Biochemist: The starting design is an antibody Fv against nucleoside 2-deoxyribosyltransferase from the TACK group.

Starting design: VH: QVQLVQSGAEVKKPGSSVKVSCKASGGTSGNKIISWVRQAPGQGLEYLGWINLNFGFTKYNEKFKGRVTITADKSTSTAYMELSSLRSEDTAVYYCARFLLLILYAKEGDYWGQGTMVTVSS VL: DVVMTQSPLSLPVTLGQPASISCRSSQSLLHSKGNDGLYWFQQRPGQSPRRLIYKASNRDSGVPDRFSGSGSGTDFTLKISRVEAEDVGVYYCMQTVEEPFTFGQGTKLEIK

Target: MKLIVCGPIAYGKIQEIKELQRILKEKGFEVIDQFQEKKVDYSSIEDFRGKKRLAEKIVRNDLKFIEKCDVVVAICDKPSFGTAMEIYYAKGLGKKVIVLNETAQRSPWPIAFADQIVKNKEELIKALLKLGS

How does it sit, numbering each chain sequentially?

Structural biologist: In CDR-H2, VH W50, F55 and F57 lie against a target helix around Y88 to L93, and VH N52 hydrogen-bonds to its backbone. CDR-H3 covers target M1 and G94 to K96, while CDR-L1 meets target K2 and D70. All structures and outcomes here are computed predictions, with no lab measurement behind them.

Biochemist: VH F57 rests on target Y88, Y89 and G92, VH Y105 meets target G94 and K96, and VL H31 hydrogen-bonds to target K2 and D70. If we introduce F to N at VH position 57, Y to G at VH 105 and H to L at VL 31, should we expect improvement?

Structural biologist: No, expect a steep decline. The mutant has no reliable pose. Losing three contacting rings probably costs too much, though the blame cannot be divided. The start remains the incumbent, our best design so far.

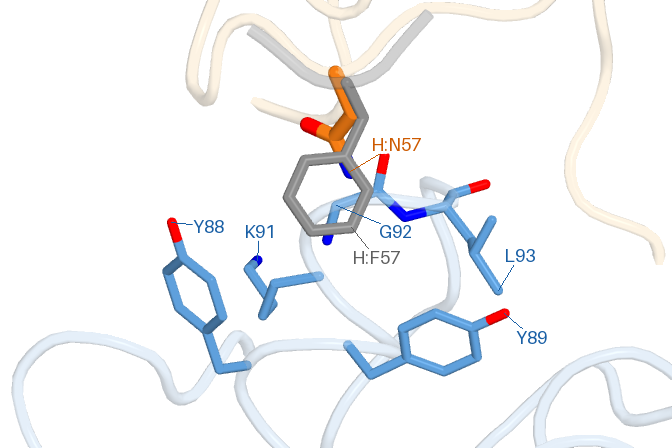
F to N at VH 57, overlaid on the starting pose near target Y88, Y89 and G92, with the old side chain gray, the new orange and the target blue. Throughout, dashed lines are the polar contacts of just the one model drawn; the description keeps to bonds found in a majority of the models.

Biochemist: Good or bad for binding: F to L at VH 55 with G to D at VL 34? The phenylalanine touches target Y88, K91, G92 and F113; the glycine has no lasting contact.

Structural biologist: Good, by prediction, and this becomes the incumbent. VH L55 keeps those partners except F113, and VL D34 makes no stable contact. The ring seems dispensable, but the contacts don't explain the gain or say which substitution supplies it.

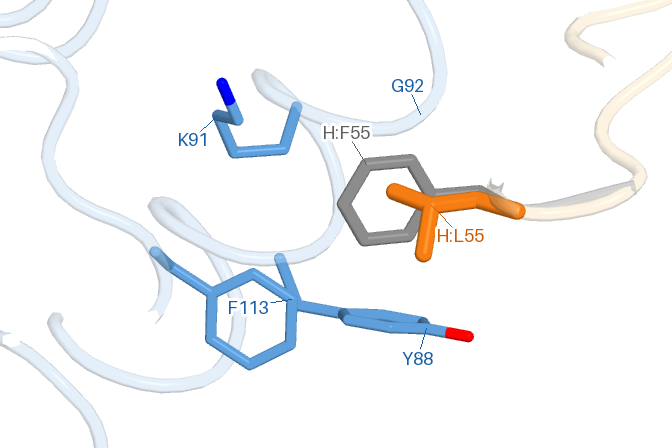
F to L at VH 55, beside target Y88, K91, G92 and F113.

Biochemist: VH W50 leans on target L93, and VH L104 on target M1 and K96. Does W to V at position 50, with L to Y at 104, improve binding?

Structural biologist: No, predicted binding is much worse. VH V50 loses target L93, while VH Y104 touches target M1 and D70 and hydrogen-bonds to the G132 backbone. VH L55 trades target G92 for F113, and VL S32 loses its hydrogen bond to target M1. Valine may leave a gap, or tyrosine may shift the fit.

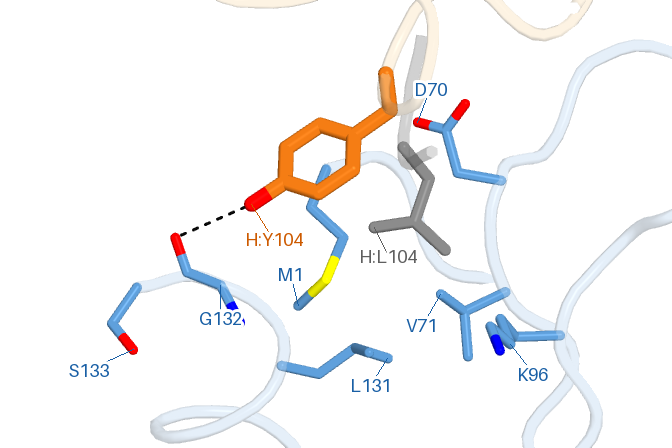
L to Y at VH 104, near target M1, D70, K96 and G132.

Biochemist: VH I103 only grazes target D70. Would I to N there compromise the hold?

Structural biologist: Unlikely; the predicted hold stays about the same. VH N103 packs against target D70 and hydrogen-bonds to it, and the VL K33 backbone gains a bond to target E30. These bonds may just repay the cost of shedding water. The incumbent stays.

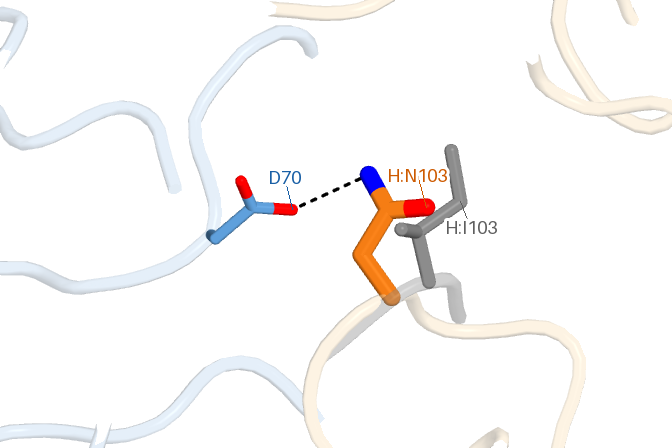
I to N at VH 103, beside target D70.

Biochemist: Explain what L to I at VH 55, L to F at VH 102 and S to R at VL 32 do together. The first leucine touches target Y88, K91 and G92, the second target G94, and the serine bonds to the target's M1 backbone.

Structural biologist: They severely impair predicted binding, leaving no trustworthy pose. Branching nearer the backbone at 55, or added bulk at the other sites, could spoil the fit.

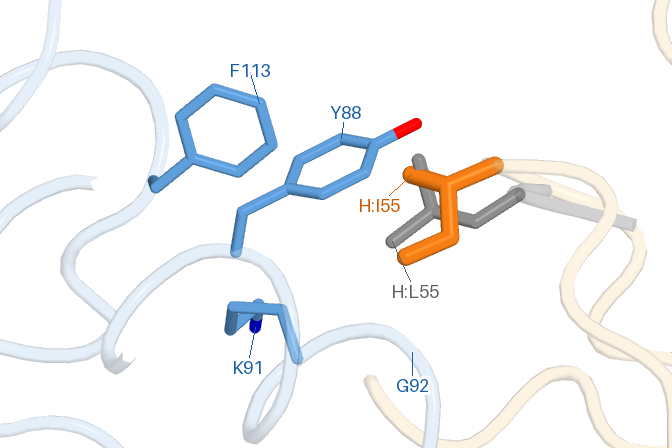
L to I at VH 55, among target Y88, K91, G92 and F113.

Biochemist: Imagine the incumbent with only L to Q at VH 55 and F to N at VH 57. Both old residues cover target Y88 and G92. How would affinity compare?

Structural biologist: Expected affinity is far lower, and the mutant cannot be placed with confidence. Polar amides are probably poor replacements for hydrophobic groups on this aromatic helix face.

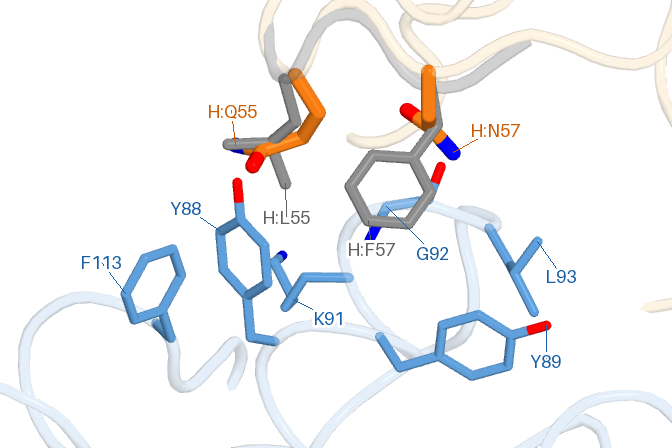
L to Q at VH 55 and F to N at VH 57, overlaid on the incumbent's pose near target Y88, Y89 and G92.

Biochemist: VH N31 brushes target G94, VH L104 touches target M1 and K96, and VL H31 bonds to target K2 and D70. With N to S at VH 31, L to Y at VH 104 and H to K at VL 31, should we expect improvement?

Structural biologist: No, expect a large decline. No dependable pose emerges. Lysine might complement target D70 in charge yet miss the histidine's bonding geometry. VH Y104 again appears in a poor mutant, though never alone.

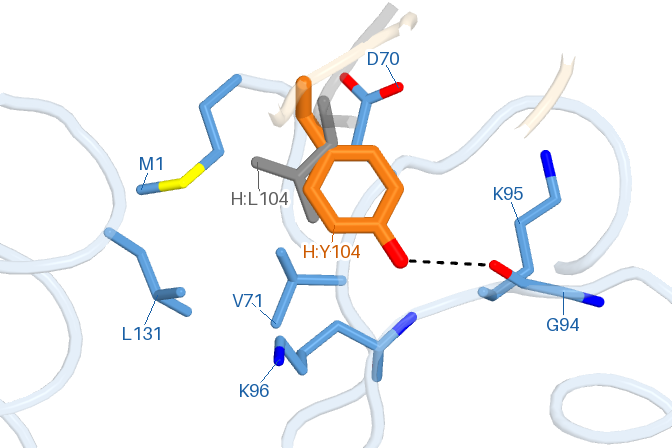
L to Y at VH 104, near target M1, V71 and K96.

Biochemist: Good or bad: F to M at VH 57, which contacts target Y88, Y89 and G92, plus S to A at VL 32, which bonds to the target's M1 backbone?

Structural biologist: Bad, by a wide predicted margin. VH M57 swaps target Y88 for L93, and VL A32 merely skims target M1 and E30. VH K59 gains a salt bridge to target E67, and VL K33 a backbone bond to target E30. Apparently these cannot offset losing the ring and hydroxyl together.

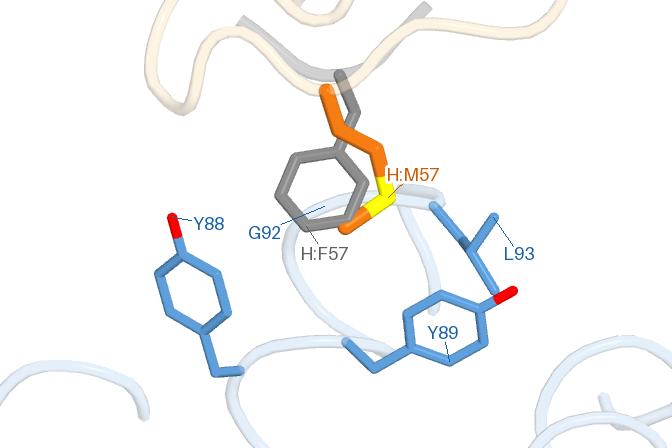
F to M at VH 57, beside target Y88, Y89, G92 and L93.

Biochemist: VL T96 has no consistent target contact. Does T to S there improve binding?

Structural biologist: No, it's predicted to be roughly neutral, and isn't kept. Serine doesn't engage the target either, so the missing methyl probably matters little.

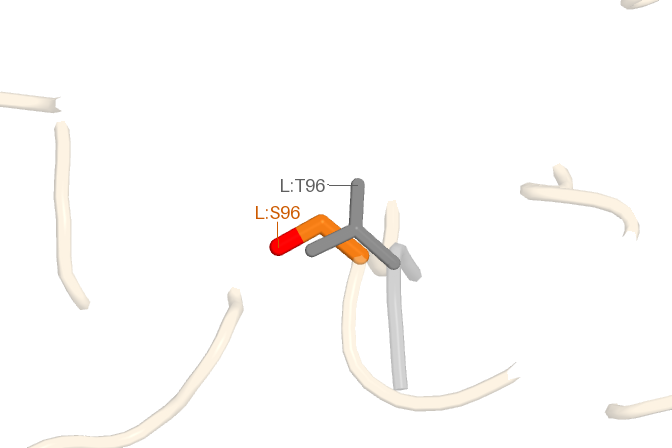
T to S at VL 96, with no target residue close enough to draw.

Biochemist: VH N52 bonds to the backbone of target K91 and G92, while VH Y105 now only grazes target G94 to K96. Would N to Y at 52 with Y to A at 105 compromise the hold?

Structural biologist: Yes, the modelled hold suffers badly. The pose is too uncertain to read. Tyrosine may not fit where the small amide reaches the backbone, though the alanine could also contribute.

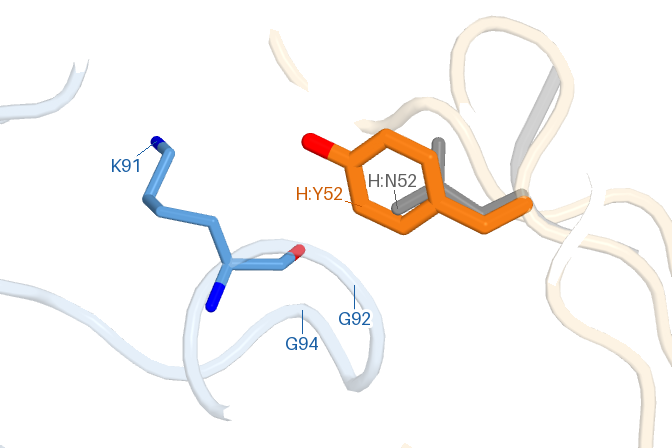
N to Y at VH 52, overlaid on the incumbent's pose near target K91, G92 and G94.

Biochemist: Explain the effect of Y to W at that lightly touching VH 105, with S to I at VL 32, the hydrogen-bond partner of target M1.

Structural biologist: The pair is predicted to impair binding greatly. Without a credible pose, crowding by larger side chains or loss of the serine's bond is only a guess.

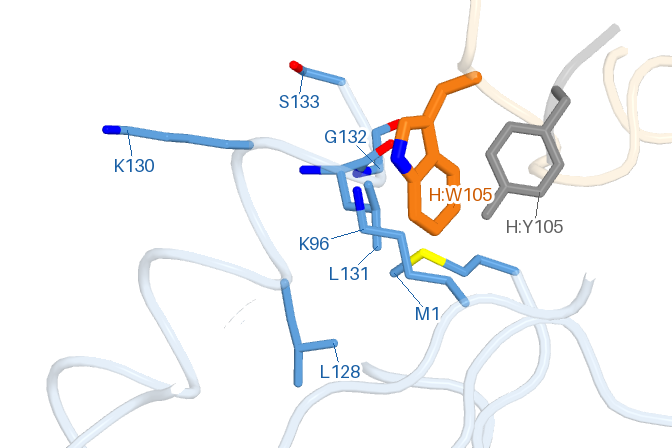
Y to W at VH 105, overlaid on the incumbent's pose near target M1, K96 and L131.

Biochemist: Imagine N to D at VH 54, L to V at VH 104 and F to Y at VL 101. Only the leucine has steady contacts, with target M1 and K96. How would affinity compare?

Structural biologist: Predicted affinity is higher, and all three enter the incumbent. VH V104 keeps both partners, and the other two still make no regular contact. VH I33, L55 and I103 gain packing against target G94, F113 and D70 respectively, while VL H31 loses its packing against target K2. The interface may settle more snugly, but no single substitution can take the credit.

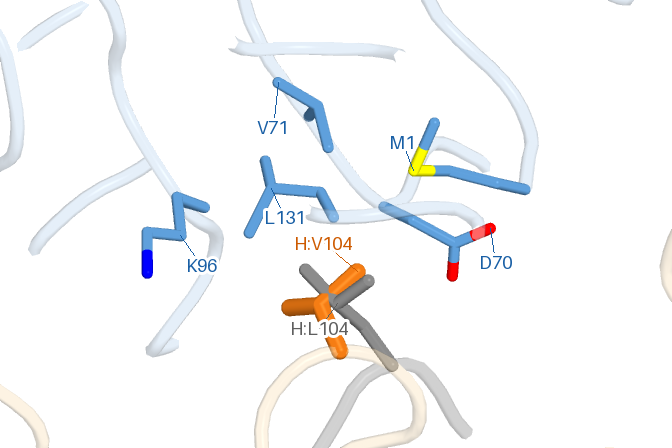
L to V at VH 104, among target M1, V71, K96 and L131.

Biochemist: VH L102 now just brushes target G94. If we introduce L to N there, should we expect improvement?

Structural biologist: Yes, improvement is expected, and the substitution is carried forward. VH N102 rests against target D70 and hydrogen-bonds to its backbone. An amide probably suits this polar spot better than a loosely engaged leucine.

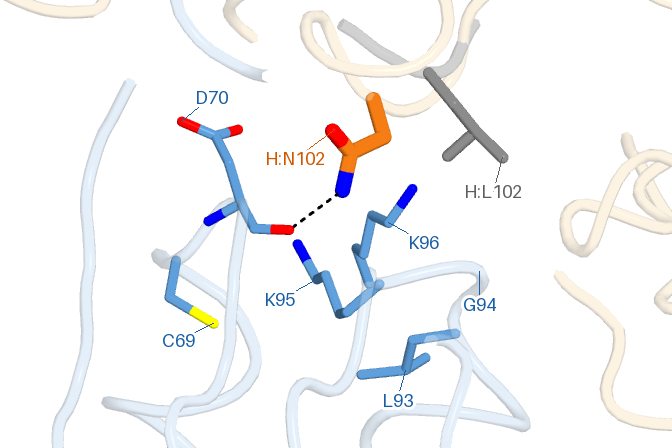
L to N at VH 102, near target D70, G94 and K95.

Biochemist: Good or bad in this incumbent: T to S at VL 96, where the threonine still lacks a stable contact?

Structural biologist: Neither, by prediction. Serine again finds no target partner, which likely explains the indifference, and threonine stays.

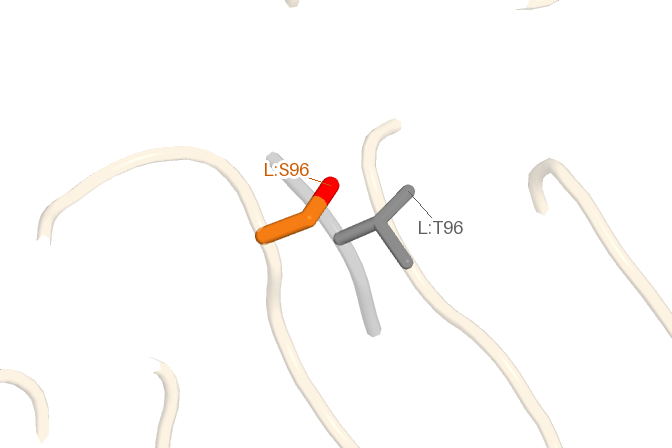
T to S at VL 96, with no target residue near enough to show.

Biochemist: Which design ranks highest overall?

Structural biologist: The one carrying VH D54, L55, N102 and V104 with VL D34 and Y101. It ranks far above the start, with a confidently predicted interface.

Its sequence: VH: QVQLVQSGAEVKKPGSSVKVSCKASGGTSGNKIISWVRQAPGQGLEYLGWINLDLGFTKYNEKFKGRVTITADKSTSTAYMELSSLRSEDTAVYYCARFLLNIVYAKEGDYWGQGTMVTVSS VL: DVVMTQSPLSLPVTLGQPASISCRSSQSLLHSKDNDGLYWFQQRPGQSPRRLIYKASNRDSGVPDRFSGSGSGTDFTLKISRVEAEDVGVYYCMQTVEEPYTFGQGTKLEIK

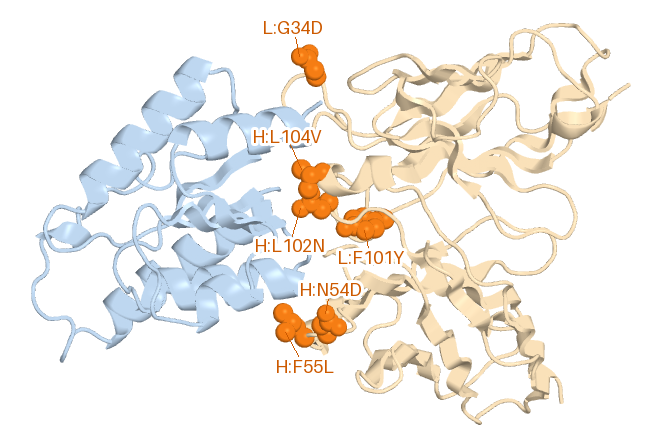
The whole final complex, with the target pale blue, the binder pale orange and side chains that differ from the start as orange spheres.

Biochemist: What does this target want from a binder?

Structural biologist: The predictions favor hydrophobic cover for the target helix from Y88 to L93: tryptophan at VH 50, leucine at 55 and phenylalanine at 57. They also favor a compact aliphatic residue at VH 104, among target M1, V71, K96 and L131, with VH Y105 against K96.

Around that packing, they favor well-placed hydrogen bonds. VH N52 reaches the backbone of target K91 and G92, and VL H31 bonds to target K2 and D70, with a small serine beside it at VL 32. Asparagine at VH 102, reaching the target's D70 backbone, is the only gain isolated to one substitution; the same amide at VH 103 is neutral.

They disfavor making VH 55 and 57 polar, removing the contacting rings, and adding bulk at VH 52, 102, 104 or 105 or VL 32. Those warnings all come from combined substitutions, so each is tentative for any single position.